Student: The target is a bacterial cyclophilin-like domain-containing protein, with this sequence: MHIKFTIDGATVEAVLEDNPTARDFASMLPMTAKFEDFHSTEKISYLSRKLSTEGATADYEANVWDITYYVPWGNLAIFYREYRPSRDLIKLGRITTGREALLRSSSFTATIESVEK

The starting antibody Fv, numbered sequentially along each chain, is: VH: DVQLQESGPSLVKPSQTLSLTCSVTGDSISGHPWSWIRKFPGNRLEYMGYVLSEENYHYNPSLKSRISITRDTSKNQYYLDLNSVTTEDTATYYCANHHFDYWGQGTLVTVSA VL: DIVLTQSPATLSVTPGNSVSLSCRASQSIYQYLHWYQQKSHESPRLLIKYATELESGIPSRFSGSGSGTDFTLSINSVETEDFGMYFCQQFYTVPATFGGGTKLEIK

A model of the two together, with the target as the first chain:
């Protein structure tokens, strides 16, 4: 499934995984999300509700430009730098294009929506 | 910079509800978790819980159903209610942000007959 | 709940000497550990975040090391303003939990 972020007129494209948690995230779209910088390695956004983790293995080691869900605090985490591994991450998807828009500000608001084919 | 300030009564009788307010300036409380922590006599710290929304919150199981953490975004405040208090709830109560880098000054609440 | 065990409970030191404070977790918390200083009648002051990152405005004589279950706060050349309580905190899981503290006092 393809999604896009709109940030101050710039478009960022991503692809979601085919897993139950990523599908639950997709069911919240379209949405507006506030992101903030965290650890100088990731952009995080707290969701208005927690995602389903039923059937998920929350031991994923994130790669740069992954979109992940951090289970204990219920937040998205988009990694833009290498960091030490962490447990309780579930991969939701990956940023494919427009990555520079995520780095222009320490915090930003994005509109996130499904992309029609 | 973010600033947090606790307010509320300093004395509460057993069996009553302890109610505290955290006033936040320098950031909107919308979209972020906000926490309550308490410090008992003897320097033991206990994380009480956080609130982000009606569908995203957490209460420490040690407090069971006695605790409620709510917010009012129009006032930029969030609140602690602790029901059915006993003398064992005597503590200094702190509010803190989601990164734990900003804490309120703390307010001592004594539970006494 | 994840238990954090701090040792020693009290550490007496002459200013100018160096010390190390220990925090051990009952299970791996990776790097999700903060160190705090708390002086009498004050709120906790964040010193070290994510086990090793020095918080802005904290003197470089403070440092943190470790990951997983064993963590250390080091103070190189203790100054008189450093006396007080030191706490570790994990936030890997909810509820977040704190260690019992180490009191650093003048010898």
């Amino acid at each position: 499934m393809h999604i896009k972020f709109t940030i101050d007129g710039a478009t960022v494209e991503a692809v979601l995984e085919d897993n139950p948690t990523a599908r639950d995230f997709a069911s919240m779209l379209p949405m507006t999300a506030k992101f903030e910088d965290f650890h100088s390695t990731e952009k995080i956004s707290y969701l208005s509700r927690k995602l389903s983790t039923e059937g998920a293995t929350a031991d994923y080691e994130a790669n740069v430009w992954d979109i992940t869900y951090y289970v204990p605090w219920g937040n998205l985490a988009i990694f833009y730098r290498e960091y030490r591994p962490s447990r309780d991450l579930i991969k939701l998807g990956r940023i494919t294009t427009g990555r520079e828009a995520l780095l222009r500000s320490s915090s930003f608001t994005a509109t996130i929506e499904s992309v029609e084919k | 910079d973010v600033q947090l300030q606790e307010s509320g009564p300093s004395l509460v009788k057993p069996s009553q509800t302890l109610s505290l307010t955290c006033s936040v300036t320098g950031d909107s409380i919308s979209g972020h978790p906000w926490s309550w922590i308490r410090k008992f006599p003897g320097n033991r710290l206990e994380y009480m819980g956080y609130v982000l929304s009606e569908e995203n919150y957490h209460y420490n199981p040690s407090l069971k159903s006695r605790i409620s953490i709510t917010r009012d975004t129009s006032k930029n405040q969030y609140y602690l209610d602790l029901n059915s208090v006993t003398t064992e709830d005597t503590a200094t109560y702190y509010c803190a942000n989601h990164h734990f880098d900003y804490w309120g000054q703390g307010t001592l609440v004594t539970v006494s007959a | 709940d994840i238990v954090l065990t701090q040792s020693p409970a009290t550490l007496s030191v002459t200013p100018g000497n160096s010390v190390s404070l220990s925090c051990r977790a009952s299970q791996s918390i990776y790097q999700y550990l903060h160190w705090y200083q708390q002086k009498s009648h004050e709120s906790p002051r964040l010193l070290i975040k994510y086990a090793t990152e020095l918080e802005s405005g904290i003197p470089s004589r403070f440092s943190g090391s470790g990951s997983g279950t064993d963590f250390t706060l080091s103070i190189n050349s203790v100054e008189t303003e450093d006396f007080g309580m030191y706490f570790c905190q994990q936030f890997y899981t909810v509820p977040a939990t704190f260690g019992g503290g180490t009191k650093l006092e003048i010898k």

Tutor: Every structure and binding effect we discuss comes from computation, not measurement.

Student: Writing H: for heavy chain, L: for light chain and no prefix for target residues, how does H:p.Pro33Leu alter predicted recognition?

Tutor: Recognition worsens. H:Pro33, in CDR-H1, rests against target Tyr46, whereas the leucine variant cannot be placed reliably. The compact, rigid proline may suit this spot better than a longer, flexible side chain. The starting sequence remains the working design.

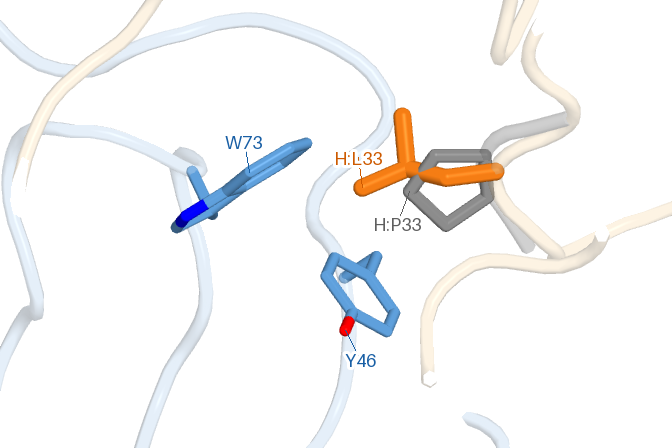
H:p.Pro33Leu overlaid on the earlier pose near Tyr46 and Trp73, with the old side chain gray, the new one orange and target residues blue. These views use one predicted model apiece and draw its polar contacts as dashes; the text goes by what most predictions agree on, which may be fewer bonds.

Student: Would you call L:p.Gln31Asp a stronger or weaker binder in the model?

Tutor: Stronger. In CDR-L1, the glutamine only grazes Arg84, while aspartate lies against His39 and hydrogen-bonds to it. A short carboxylate is a good partner for a histidine ring, which plausibly explains the gain. L:Asp31 joins the working design.

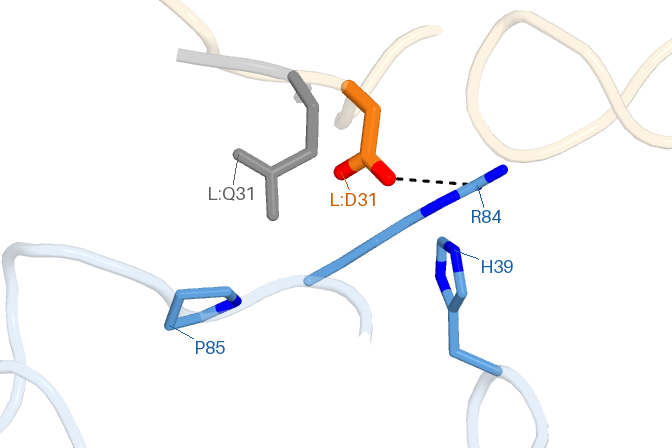
L:p.Gln31Asp beside target His39, Arg84 and Pro85.

Student: Is H:p.Ser30Thr/H:p.His32Tyr expected to keep, gain or lose binding?

Tutor: Likely to gain. H:Ser30 has no consistent partner, but H:Thr30 hydrogen-bonds to Lys34 through its backbone. H:His32 leans on Lys34, whereas H:Tyr32 lightly brushes Lys34, Glu36 and Tyr46. H:His98 also settles against Glu36. CDR-H1 may sit better along these target strands, though neither mutation can take the credit alone. Both carry forward.

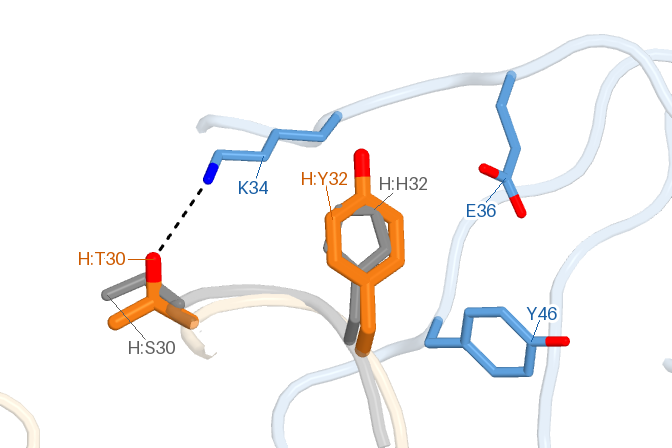
H:p.Ser30Thr/H:p.His32Tyr with target Lys34, Glu36 and Tyr46.

Student: What does H:p.Tyr32Glu do to predicted recognition?

Tutor: It worsens sharply. The tyrosine's light contacts give way to a negative charge close to Glu36, itself negative. The H:Thr30 bond to Lys34 disappears, as does the packing of H:His98 against Glu36. Repulsion probably unsettles the whole patch, so H:Tyr32 stays.

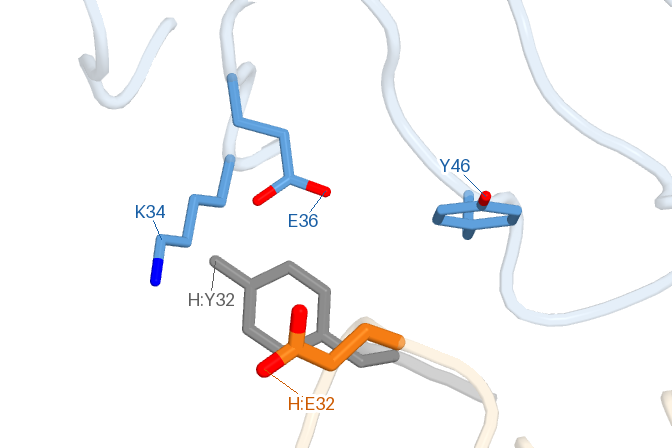
H:p.Tyr32Glu with target Lys34, Glu36 and Tyr46.

Student: Does L:p.Val94Leu give a stronger or weaker modelled binder?

Tutor: Neither; it is comparable to before. This CDR-L3 valine touches Pro72 and Trp73, and leucine keeps only Trp73. Either aliphatic side chain seems adequate against the tryptophan ring, with no evident reward for extra length. We keep valine.

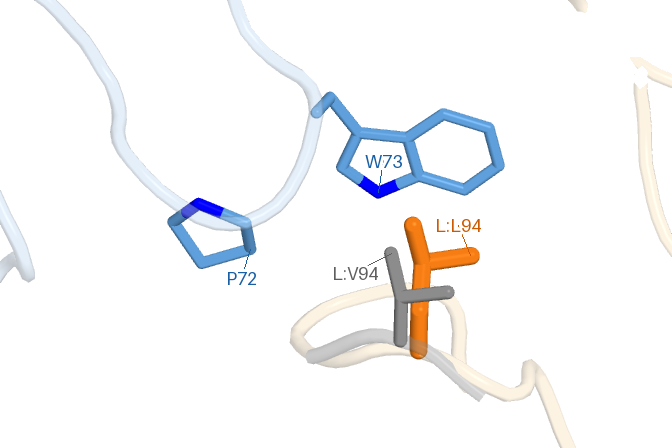
L:p.Val94Leu next to target Pro72 and Trp73.

Student: Should we expect H:p.Gly31Ile to keep, gain or lose binding?

Tutor: Likely to lose. H:Gly31 merely skims Tyr46. Isoleucine presses against Lys34, but the neighbouring H:Thr30 loses its backbone bond to that lysine. A bulky, branched residue may distort a loop shape that glycine allows, so glycine remains.

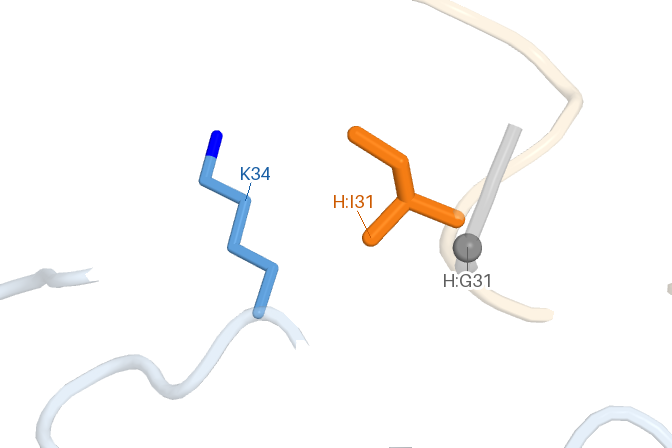
H:p.Gly31Ile beside target Lys34.

Student: How does H:p.Asn56Leu/L:p.Tyr92Asn alter recognition in the predictions?

Tutor: Recognition becomes much worse. H:Asn56, in CDR-H2, hydrogen-bonds to the Leu47 backbone and lies against Arg49 and Lys50. L:Tyr92, in CDR-L3, contacts Tyr70, bonds to it through its own backbone, and also bonds to the Arg87 backbone. The variant has no trustworthy pose. Leucine's side chain cannot hydrogen-bond, which may matter, but the two effects cannot be separated. Neither mutation is kept.

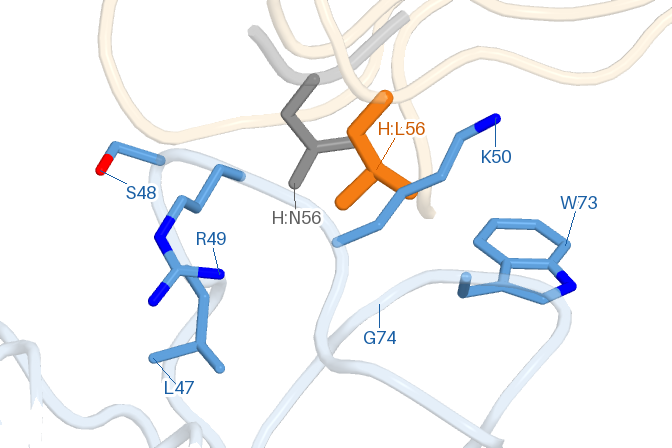
H:p.Asn56Leu beside the target stretch from Leu47 to Lys50.

Student: Would L:p.Tyr92Lys be a stronger or weaker predicted binder?

Tutor: Stronger. Lysine preserves the backbone bond to Tyr70 but gives up the ring's packing there and the bond to Arg87. H:Asn56 also loses touch with Arg49, and L:Val94 with Pro72. These losses do not explain the gain. Attraction to nearby Asp88 is conceivable, though no salt bridge appears in this round. L:Lys92 enters the working design.

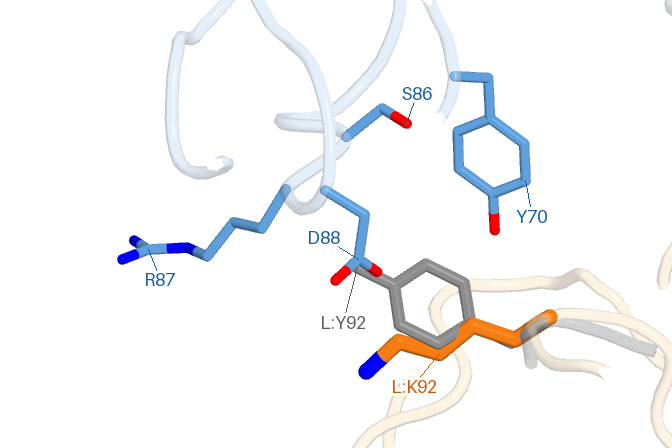
L:p.Tyr92Lys with target Tyr70, Ser86, Arg87 and Asp88.

Student: And is H:p.Tyr32Ile/L:p.Lys92Ile expected to keep, gain or lose binding?

Tutor: Likely to lose. H:Tyr32 now rests against Lys34 and Glu36, while isoleucine there finds no lasting partner. L:Ile92 retains the backbone bond to Tyr70, which needs no particular side chain. Elsewhere, H:Thr30 lets go of Lys34, and L:Tyr30 of Ser86 and Arg87. Either mutation could be responsible, and both are dropped.

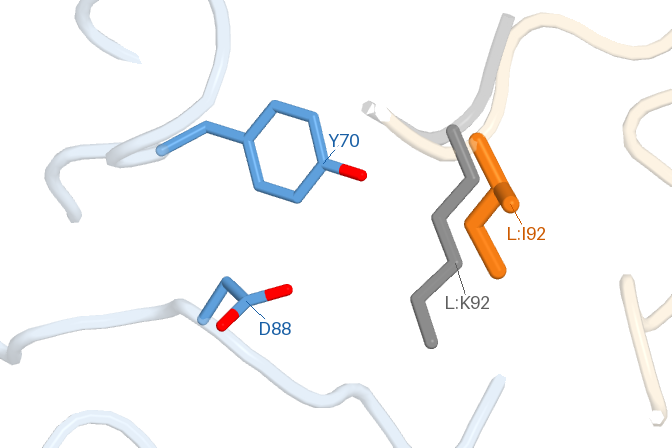
L:p.Lys92Ile with target Tyr70 and Asp88.

Student: How does modelled recognition respond to H:p.Leu52Phe/L:p.Tyr30Phe?

Tutor: It worsens. In CDR-H2, H:Leu52 touches Tyr46, and phenylalanine extends that contact to Leu47 and Ser48. In CDR-L1, L:Tyr30 lies along Ser86 and Arg87, but phenylalanine only skims Tyr83, Pro85 and Arg87. The hydroxyl may help seat the ring on this polar loop, although the added heavy-chain bulk could also be the cost. The working design is unchanged.

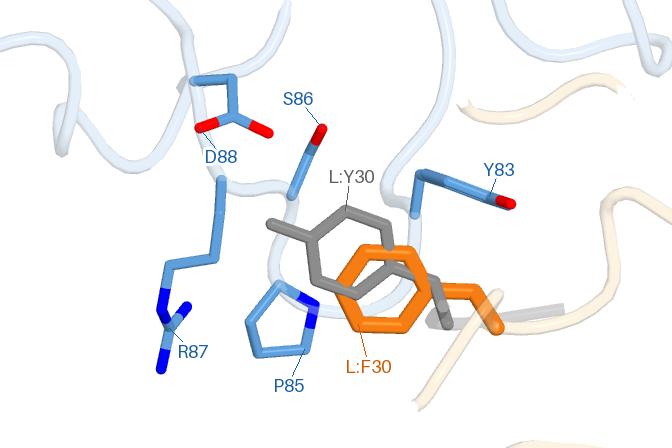
L:p.Tyr30Phe beside target Tyr83 and the loop from Pro85 to Asp88.

Student: Would you predict a stronger or weaker binder from L:p.Tyr30Arg?

Tutor: Much weaker. Arginine keeps the tyrosine's contacts with Ser86 and Arg87 and adds a hydrogen bond to the Pro85 backbone, while L:Phe91 gains packing against Trp73. However, it brings a positive charge close to Arg87, and L:Asp31 no longer nestles against His39. Repulsion probably outweighs the additions, so tyrosine stays.

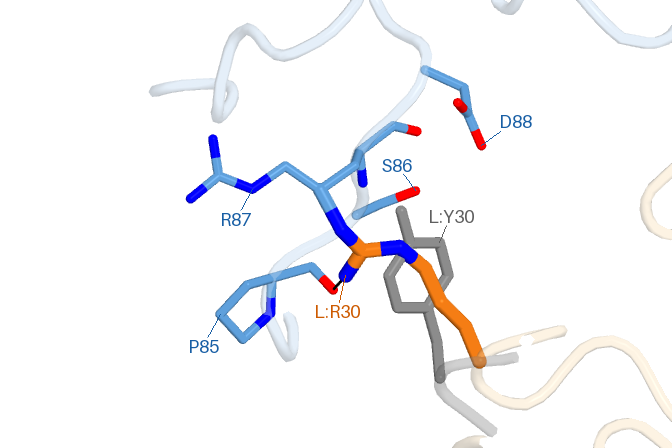
L:p.Tyr30Arg with target Pro85, Ser86, Arg87 and Asp88.

Student: What is expected of H:p.Pro33Arg/H:p.Ser53Thr: binding kept, gained or lost?

Tutor: Probably lost. H:Arg33 reaches Trp73 as well as the proline's partner, Tyr46. H:Thr53 keeps the serine's bond to the Ser48 backbone and adds packing there. H:Tyr32 also meets Tyr46, while L:Lys92 and L:Ala96 engage Trp73. The contacts do not account for the decline; losing proline's rigidity might, in line with the leucine result. Neither mutation carries forward.

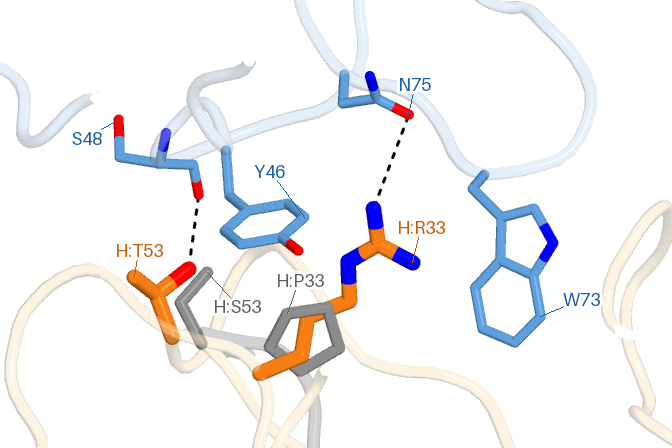
H:p.Pro33Arg/H:p.Ser53Thr with target Tyr46, Ser48, Trp73 and Asn75.

Student: How does H:p.Leu52Phe/H:p.Asn56Tyr change predicted recognition?

Tutor: It deteriorates greatly. Beforehand, H:Leu52 meets Tyr46, and H:Asn56 bonds to the Leu47 backbone and touches Lys50. Afterwards, the binding arrangement is too uncertain to read. H:Phe52 still allows a pose in its earlier pairing, so suspicion falls on replacing the small, polar asparagine, or on crowding CDR-H2 with both rings. We keep leucine and asparagine.

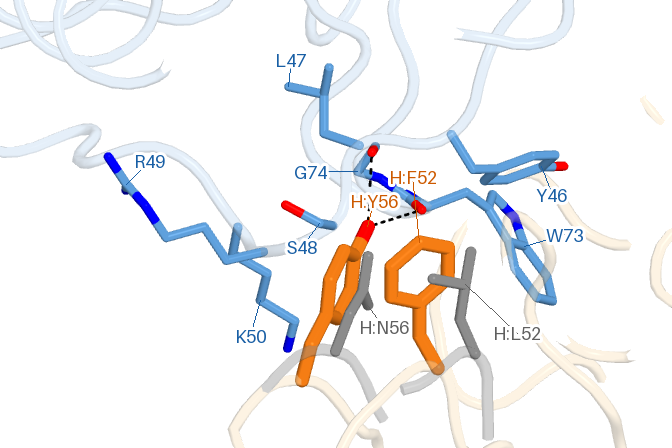
H:p.Leu52Phe/H:p.Asn56Tyr with target Tyr46 to Lys50, Trp73 and Gly74.

Student: Is H:p.Glu55Lys a stronger or weaker binder in the model?

Tutor: Neither; it is about the same. Glutamate and lysine both lie against Arg49 from CDR-H2, so this contact seems to rely more on the side chain's carbon stem than on its charge. Elsewhere, L:Tyr30 trades contact with Ser86 for a hydrogen bond to Asp88. The working design retains glutamate.

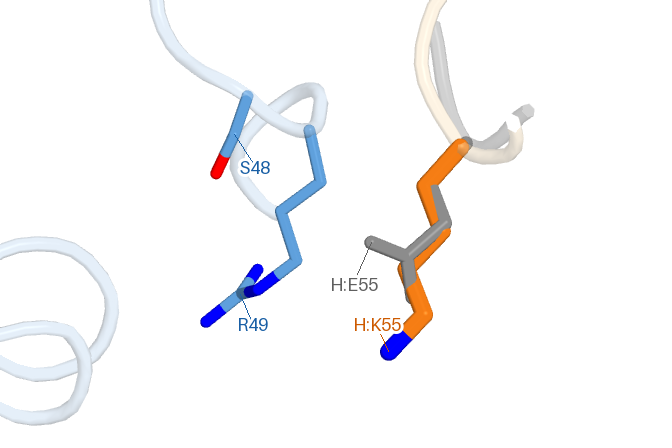
H:p.Glu55Lys beside target Ser48 and Arg49.

Student: Would you expect H:p.His99Lys/L:p.Ala96Val to keep, gain or lose binding?

Tutor: Likely to gain. In CDR-H3, the histidine's hydrogen bond to Glu36 becomes a lysine salt bridge. In CDR-L3, alanine has no regular partner, while valine reaches Trp73. A full positive charge suits the carboxylate, and a larger nonpolar group suits the tryptophan, so either or both may help. Both join the working design.

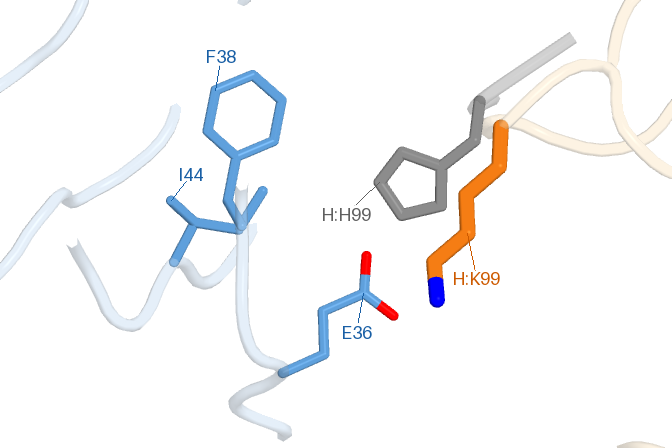
H:p.His99Lys with target Glu36, Phe38 and Ile44.

Student: What happens to predicted recognition with H:p.Thr30Ala/H:p.Pro33Ser?

Tutor: It worsens markedly. H:Ala30 preserves the backbone bond to Lys34, but H:Ser33 only brushes Tyr46 and Trp73, where proline sits firmly against Tyr46. L:Asp31 loses packing against Tyr83, and the result is poorer despite L:Glu53 bonding to His39 and L:Lys92 forming a salt bridge with Asp88. Losing proline is the likelier cause, though it is not isolated here. Both mutations are set aside.

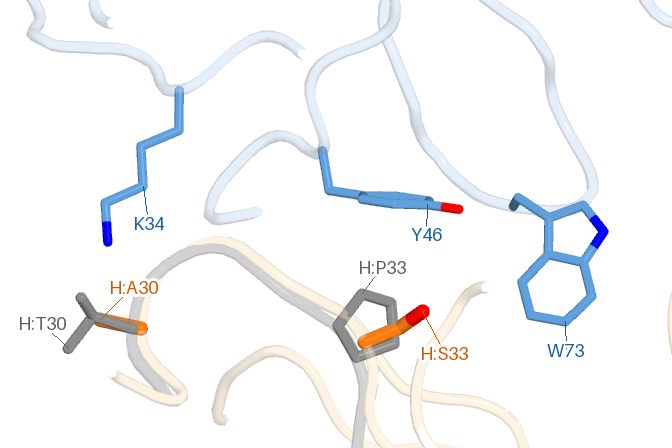
H:p.Thr30Ala/H:p.Pro33Ser with target Lys34, Tyr46 and Trp73.

Student: Would L:p.Tyr30Gly/L:p.Val96Ala make a stronger or weaker predicted binder?

Tutor: Weaker. Glycine gives up the tyrosine's contacts with Pro85, Ser86 and Arg87, and alanine falls short of Trp73, which valine reaches. A salt bridge between L:Lys92 and Asp88 appears but seems not to compensate. Either truncation could contribute, and neither is kept.

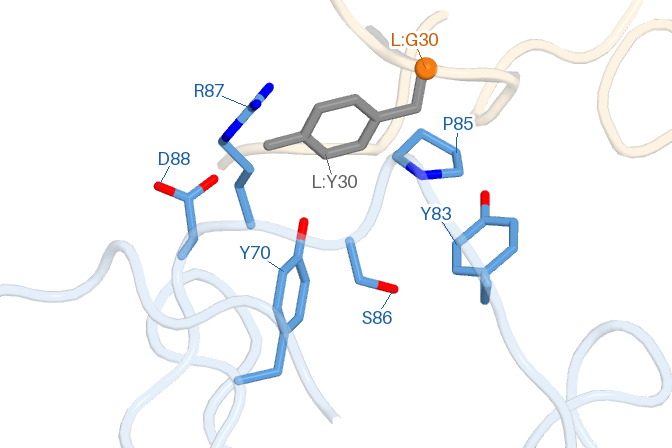
L:p.Tyr30Gly with target Tyr70, Tyr83 and Pro85 to Asp88.

Student: Which design comes out best overall?

Tutor: The working design carrying H:p.Ser30Thr/H:p.His32Tyr/H:p.His99Lys and L:p.Gln31Asp/L:p.Tyr92Lys/L:p.Ala96Val. It is predicted to bind far better than the start, and its interface is modelled with confidence. Its sequence is: VH: DVQLQESGPSLVKPSQTLSLTCSVTGDSITGYPWSWIRKFPGNRLEYMGYVLSEENYHYNPSLKSRISITRDTSKNQYYLDLNSVTTEDTATYYCANHKFDYWGQGTLVTVSA VL: DIVLTQSPATLSVTPGNSVSLSCRASQSIYDYLHWYQQKSHESPRLLIKYATELESGIPSRFSGSGSGTDFTLSINSVETEDFGMYFCQQFKTVPVTFGGGTKLEIK

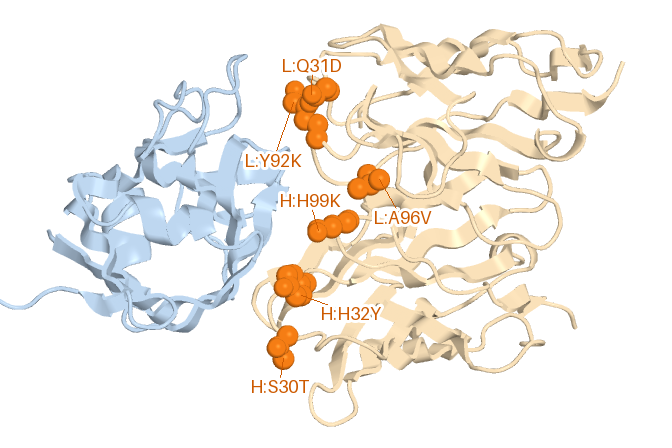
The whole final complex, with the target pale blue, the binder pale orange and side chains that differ from the start as orange spheres.

Student: So what does this target want from a binder?

Tutor: The predictions favor nonpolar and aromatic cover for its rings. Trp73 is met by H:Tyr50, H:Phe100, L:Val94 and L:Val96, and Tyr46 by H:Pro33, H:Leu52 and H:His98. Phe38 is covered by L:Tyr32, L:Tyr50 and L:Phe91, while the loop from Pro85 to Arg87 suits the neutral ring of L:Tyr30.

Around these, they favor matched polar partners: H:His98 and positive H:Lys99 for Glu36, L:Asp31 for His39 and Tyr83, and small H:Ser53 and H:Asn56 for the backbone of Ser48 and Leu47. Lys34 takes a backbone bond from H:Thr30 and contact from H:Tyr32. L:Lys92 is preferred to tyrosine, for reasons the contacts leave unclear. There is some latitude at H:Glu55 and L:Val94.

They disfavor an acid replacing H:Tyr32 near Glu36, arginine replacing L:Tyr30 near Arg87, and bulk in place of H:Gly31. Every variant lacking H:Pro33 or H:Asn56 also fares worse, though mostly alongside another mutation. Extra contacts alone are a poor guide, so preserve the loop shapes and backbone bonds, and match the local charge.